An arginine on a helix, with three nanobody framework side chains gathered against it, is the landmark of this site on the UPF0102 protein CLV29_0643 from Actinomycetes. Beside the helix runs a leucine-rich strand. All the structures and binding effects described here are computed predictions, and none has been measured in a laboratory.

Target sequence: MNRAELGQFGEDVAVRFLQAHGWTVVERNWRCRSGEIDIIARDGGLFVFCEVKARSGAGFGDPLEAVTRAKLQRLRELVGHWLGAYPGPRQVRIDAIAVIAGDDQLLLRHVRGIA

Starting nanobody: EVQLVESGGRLVRTGGSLRLSCAASGRTSGIAKMGWFRQAPGKEREVVAAISWRDGSASHADFVKGRFTISRDNAKNTVYLQMNSLKPEDTAVYYCAAFGSPPGANWTIVYWGQGTQVTVSS

Residues are numbered sequentially along each chain, not by an antibody scheme. The landmark is target Arg16, met by binder Phe37, Arg45 and Trp112. Further along the helix, binder Lys33, Ala50 and Phe99 surround target Ala20. The binder's CDR3 loop follows the strand, with Thr108 and Val110 making backbone hydrogen bonds to target Leu108 and Leu106. Every substitution is in the binder, and each design is compared with its parent, the best design up to that point.

Is the N106D variant worse at binding than the parent?

Prediction: No, they are comparable. This CDR3 residue rests against target Arg109 as either asparagine or aspartate. The new negative charge forms no salt bridge with the arginine, and the starting design remains the parent.

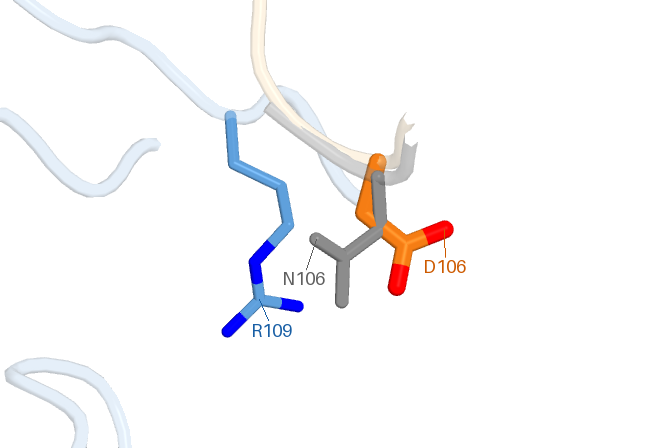
N106D beside target Arg109, with the old side chain in gray, the new one in orange and the target in blue. Dashes in these pictures mark polar contacts in a single prediction; only those that persist from model to model count as bonds in the text.

Does the K33R variant gain or lose affinity for the target?

Prediction: It gains affinity. Lys33, in CDR1, lies against target Ala20 and His21. Arginine keeps both contacts and adds a hydrogen bond to the Ala20 backbone, although binder Trp107 loses touch with target Pro63. Arginine's broad guanidinium group plausibly suits the end of a helix, where backbone carbonyls are available. K33R is carried forward.

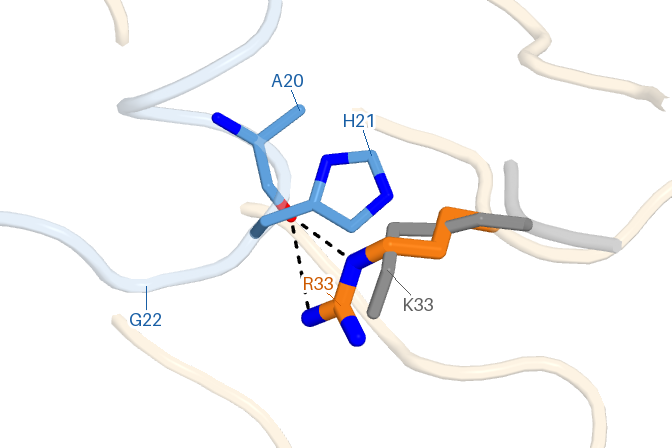
K33R with target Ala20, His21 and Gly22.

Would A105S+I109Y be a gain or a loss for binding?

Prediction: A gain. Binder position 105 has no lasting contact with the target before or after. In the parent, Ile109 touches only target Leu107, whereas tyrosine reaches Gln105 as well. Wider coverage of the strand may explain the gain, but neither CDR3 substitution is tested alone. Both join the parent.

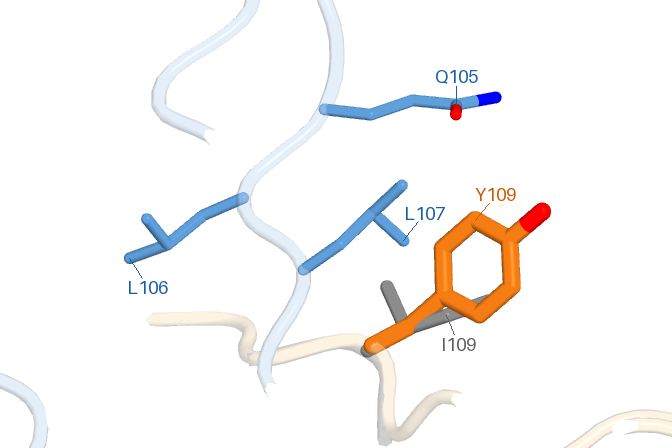
I109Y with target Gln105, Leu106 and Leu107.

Does R33Y make the nanobody a weaker binder?

Prediction: Yes, far weaker. The variant cannot be placed reliably on the target, so its contacts are unknown. A rigid, neutral ring is probably a poor stand-in for the flexible, charged arginine at target Ala20 and His21. The parent keeps Arg33.

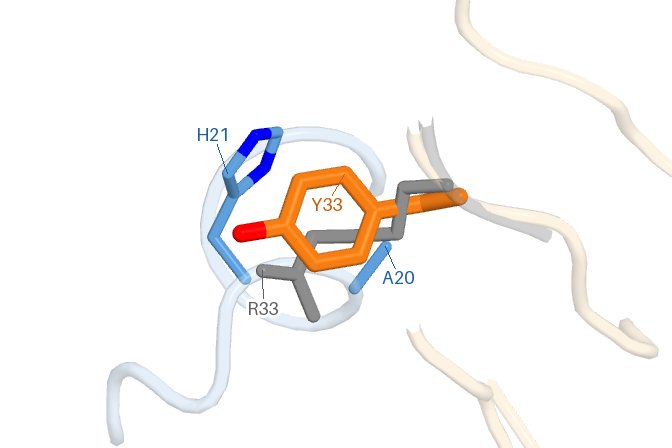
R33Y with target Ala20 and His21.

Is the G100R variant worse at binding than the parent?

Prediction: No, it is better. Neither glycine nor arginine at this CDR3 position makes a persistent contact with the target, so the contacts do not explain the gain. Replacing glycine can restrict a loop's motion, but that is conjecture here. G100R is carried forward.

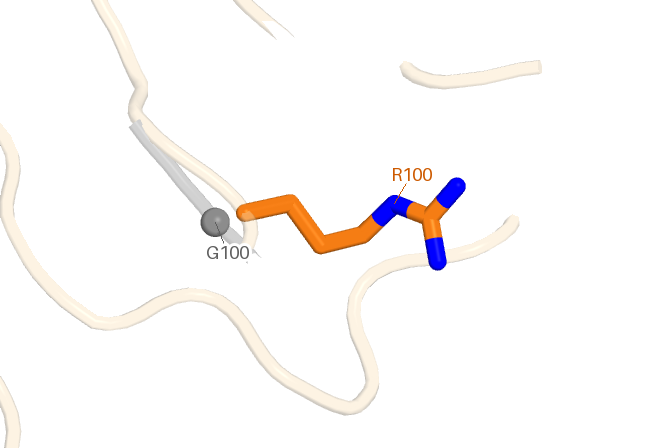
G100R, with no target residue near enough to draw.

Does the W107M variant gain or lose affinity?

Prediction: It loses affinity. Trp107, in CDR3, spreads over target Ala98, Ile100, Leu107, Leu108 and Arg109. Methionine retains only Leu107 and Arg109. It is hydrophobic too, but its slim chain apparently cannot cover the surface that the broad indole ring does. Tryptophan stays.

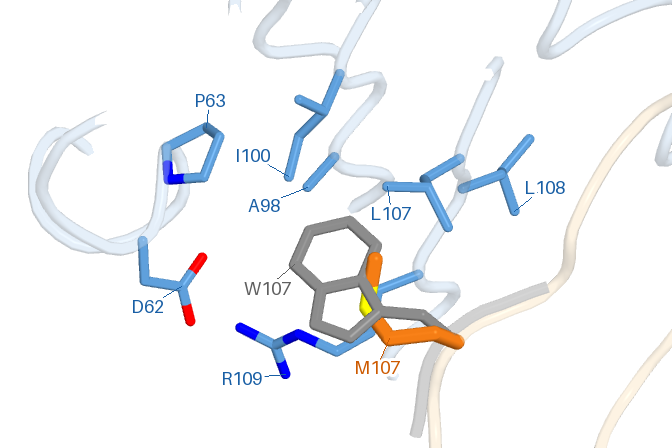
W107M with target residues including Ala98, Ile100, Leu107 and Arg109.

Would Y109E be a gain or a loss for binding?

Prediction: Neither one. Glutamate keeps the contacts with target Gln105 and Leu107 and adds a hydrogen bond to Gln105. That bond may offset the loss of the ring, or the cost of drawing a charged group out of water. The parent retains Tyr109.

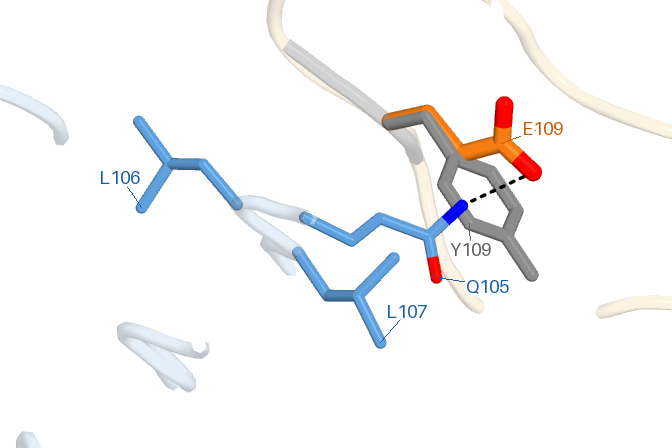
Y109E with target Gln105, Leu106 and Leu107.

Does W107E weaken binding to the target?

Prediction: Yes, greatly. No dependable model of the complex emerges. The likely reason is that glutamate removes the large ring and offers a charge to the mostly nonpolar patch around target Ala98, Ile100 and Leu107. The substitution is dropped.

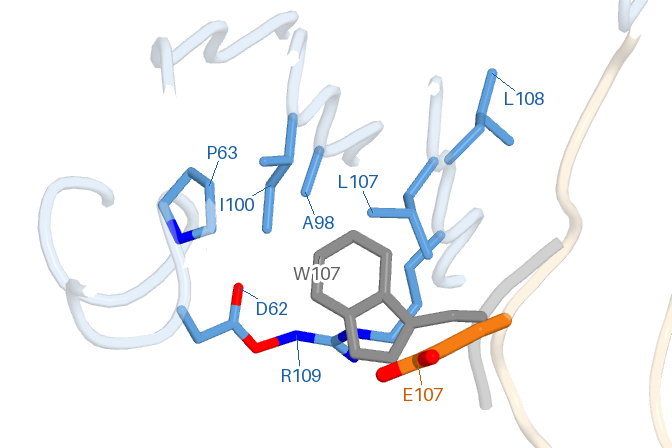
W107E laid onto the parent's pose, near target Ala98, Ile100, Leu107 and Arg109.

Is the S59T variant worse at binding than the parent?

Prediction: No, the two are about equal. Ser59, in CDR2, only grazes target Ala20 and Gly22, while threonine settles against Gly22. One more methyl group at the rim of the interface seems to matter little, and the parent is unchanged.

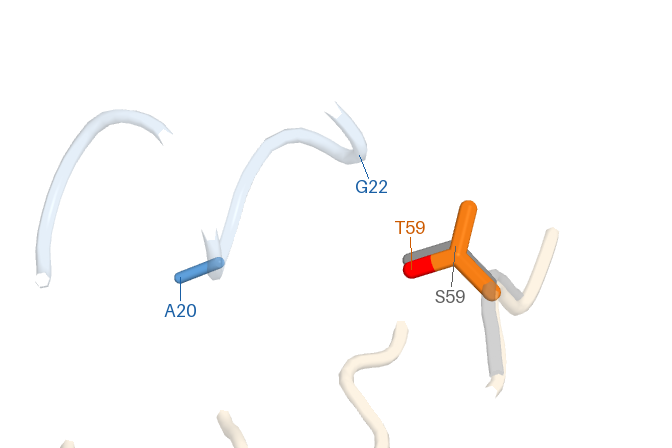
S59T with target Ala20 and Gly22.

Does the R33F variant gain or lose affinity?

Prediction: It loses a great deal. In the current parent, Arg33 hydrogen-bonds to both the target's Ala20 backbone and His21. Phenylalanine touches target Arg16, Phe17, Ala20 and His21 but makes neither bond, and the nanobody shifts. Binder Phe37 moves from target Arg16 to Val13, binder Val47 moves from target Gln19 to Asp12 and Arg16, and binder Ala50 leaves target Ala20. The ring's extra packing apparently cannot make up for the lost polar contacts and altered fit. Arg33 stays.

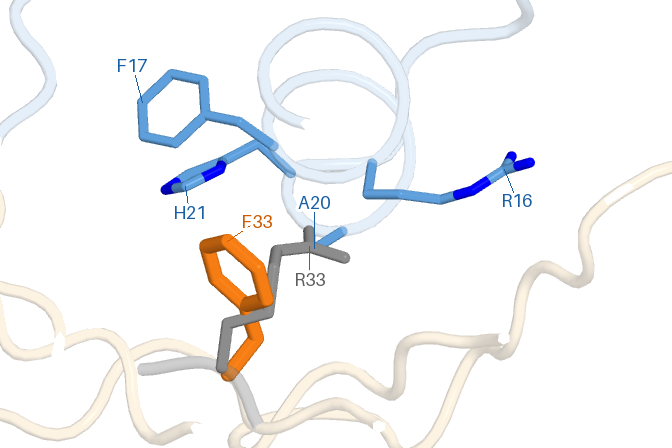
R33F, with the parent laid onto the new pose, beside target Arg16, Phe17, Ala20 and His21.

Would R33H+V110E be a gain or a loss for binding?

Prediction: A large loss. Binder His33 still touches target Ala20 and hydrogen-bonds to His21, but lacks the bond to the Ala20 backbone. Binder Glu110 keeps its backbone pairing with target Leu106 and gains a salt bridge to target Arg16, which binder Phe99 now touches too. A design can therefore gain a salt bridge and still fare badly. This pair alone cannot show which substitution is responsible, and neither is kept.

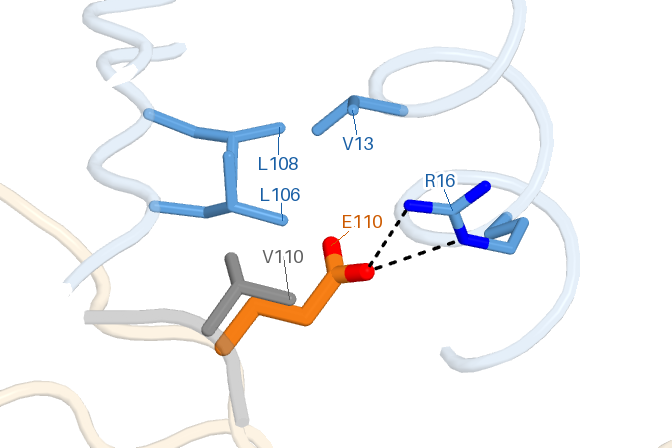
V110E with target Val13, Arg16, Leu106 and Leu108.

Does N106W+W107M make the nanobody a weaker binder?

Prediction: Yes, much weaker. The variant has no trustworthy placement from which to read contacts. W107M is already unfavorable alone, and a tryptophan one position earlier, where binder Asn106 meets target Arg109, seems to add to the damage. The ring probably has to sit at binder position 107 to reach its patch. The parent stands.

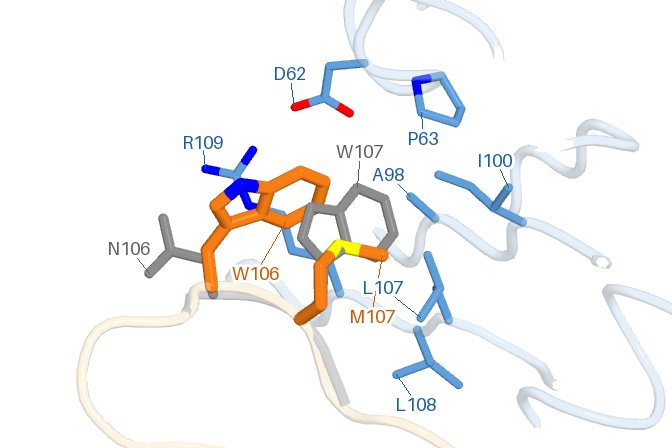
N106W+W107M with target residues including Ala98, Ile100, Leu107 and Arg109.

Is the A50Y+W107Y variant worse at binding than the parent?

Prediction: Yes, far worse. Here too the bound arrangement is uncertain. One tyrosine may crowd target Ala20, which the small Ala50 of CDR2 faces, while the other may cover the target's strand patch less fully than tryptophan. Their effects cannot be separated, and both are discarded.

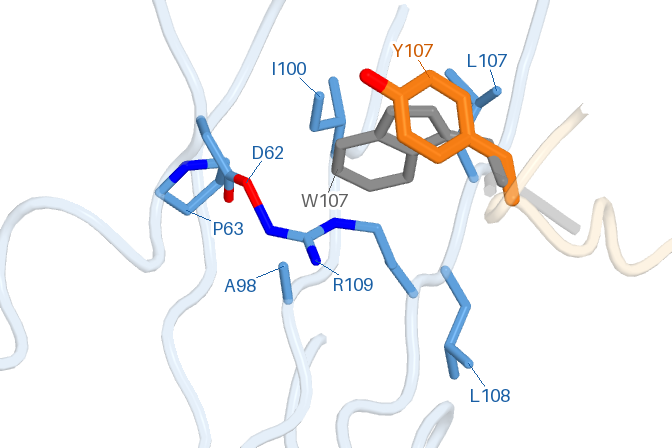
W107Y laid onto the parent's pose, near target Ala98, Ile100, Leu107 and Arg109.

Does the A50M variant gain or lose affinity?

Prediction: Neither; affinity is about the same. Methionine touches target Ala20 as alanine does, while binder Arg33 loses both its packing and its hydrogen bond with that residue. The longer side chain may be trading its own contact for the arginine's. This also suggests that the one hydrogen bond is not the whole of arginine's value. The parent keeps Ala50.

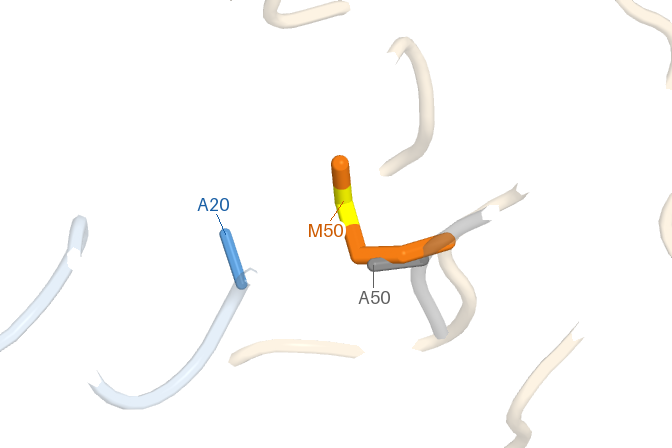
A50M with target Ala20.

Would R33H alone be a gain or a loss for binding?

Prediction: A large loss. Histidine still lies against target His21 but gives up Ala20 and both hydrogen bonds. Like tyrosine and phenylalanine, it seems to lack the flexible reach and positive charge that suit this spot. R33H could thus account for the loss with R33H+V110E, leaving the effect of V110E unresolved. Arginine is retained.

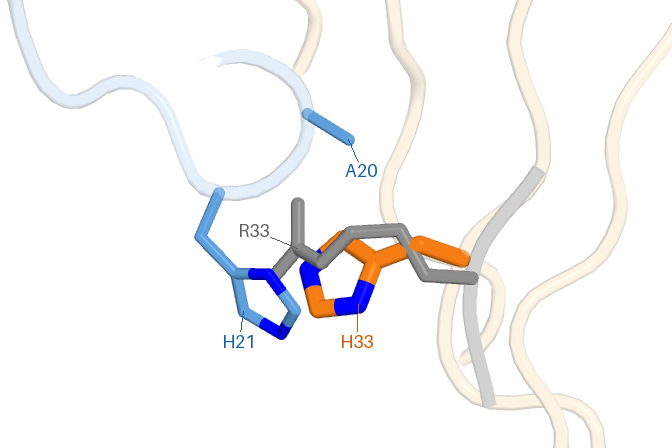
R33H with target Ala20 and His21.

Does A50W weaken binding to the target?

Prediction: Yes, binding is weaker. Tryptophan touches target Ala20, just as alanine does, so the contacts offer no clear cause. Since flexible methionine is tolerated, a bulky, rigid ring may be harder to fit against the helix. Ala50 stays.

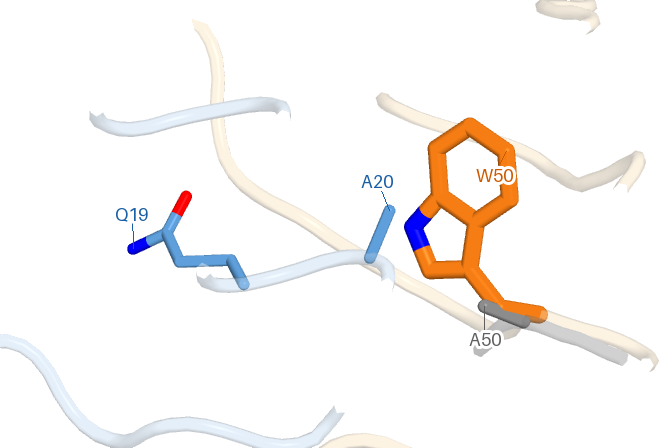
A50W with target Gln19 and Ala20.

Is the T108R variant worse at binding than the parent?

Prediction: Yes, worse. Arginine preserves threonine's contact with target Phe17 and its backbone hydrogen bond to target Leu108, and binder Phe37 gains a contact with target Ala20. No lost contact accounts for the result, but a long, charged side chain may be ill suited to these nonpolar neighbors. The substitution is not kept.

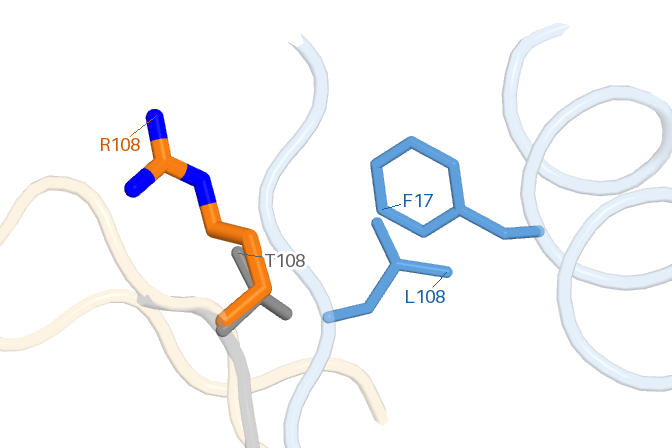
T108R with target Phe17 and Leu108.

Does the T108E variant gain or lose affinity?

Prediction: It loses affinity. Again the contact with target Phe17 and the backbone bond to target Leu108 survive. Because both charges fare worse than threonine, the position probably prefers a compact, neutral residue, perhaps also for threonine's tendency to adopt a strand shape. Thr108 stays.

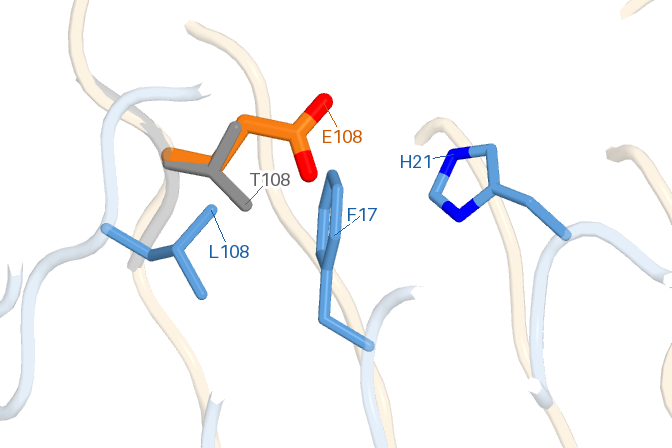
T108E with target Phe17, His21 and Leu108.

The best design overall is K33R+G100R+A105S+I109Y. It is predicted to bind far better than the starting nanobody, and its interface is modelled with confidence.

Final sequence: EVQLVESGGRLVRTGGSLRLSCAASGRTSGIARMGWFRQAPGKEREVVAAISWRDGSASHADFVKGRFTISRDNAKNTVYLQMNSLKPEDTAVYYCAAFRSPPGSNWTYVYWGQGTQVTVSS

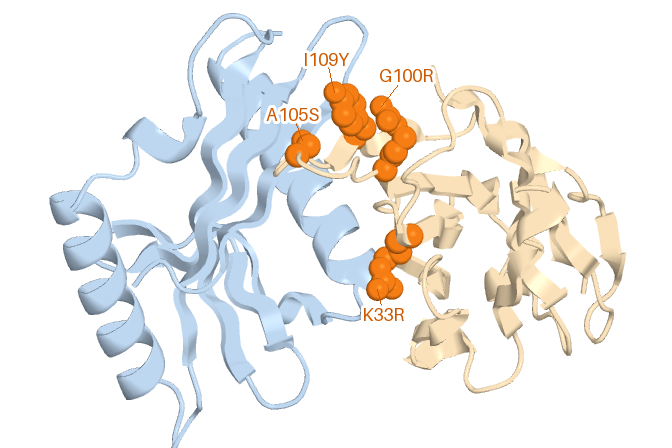
The whole final complex, with the target in pale blue, the binder in pale orange and the side chains that differ from the start as orange spheres.

The predictions favor a binder that holds both the helix and the strand. At the helix, they favor arginine at binder position 33, hydrogen-bonding to target Ala20 and His21, and a small or flexible residue at position 50. Binder Phe37, Val47, Phe99 and Trp112 also pack along the helix, and binder Glu44 forms a salt bridge with target Arg28, though none of these is varied.

Along the strand, they favor tryptophan at binder position 107 and threonine at 108, with backbone pairing through 108 and 110. Tyrosine and glutamate serve about equally at 109, and conservative changes at 59 and 106 make little difference. Binder Arg100 is favored without a steady contact, while Ser105 is supported only together with Tyr109. The choices to avoid in the binder, by these predictions, are an aromatic ring at 33, tryptophan at 50, a slimmer or charged side chain at 107, and a long side chain of either charge at 108.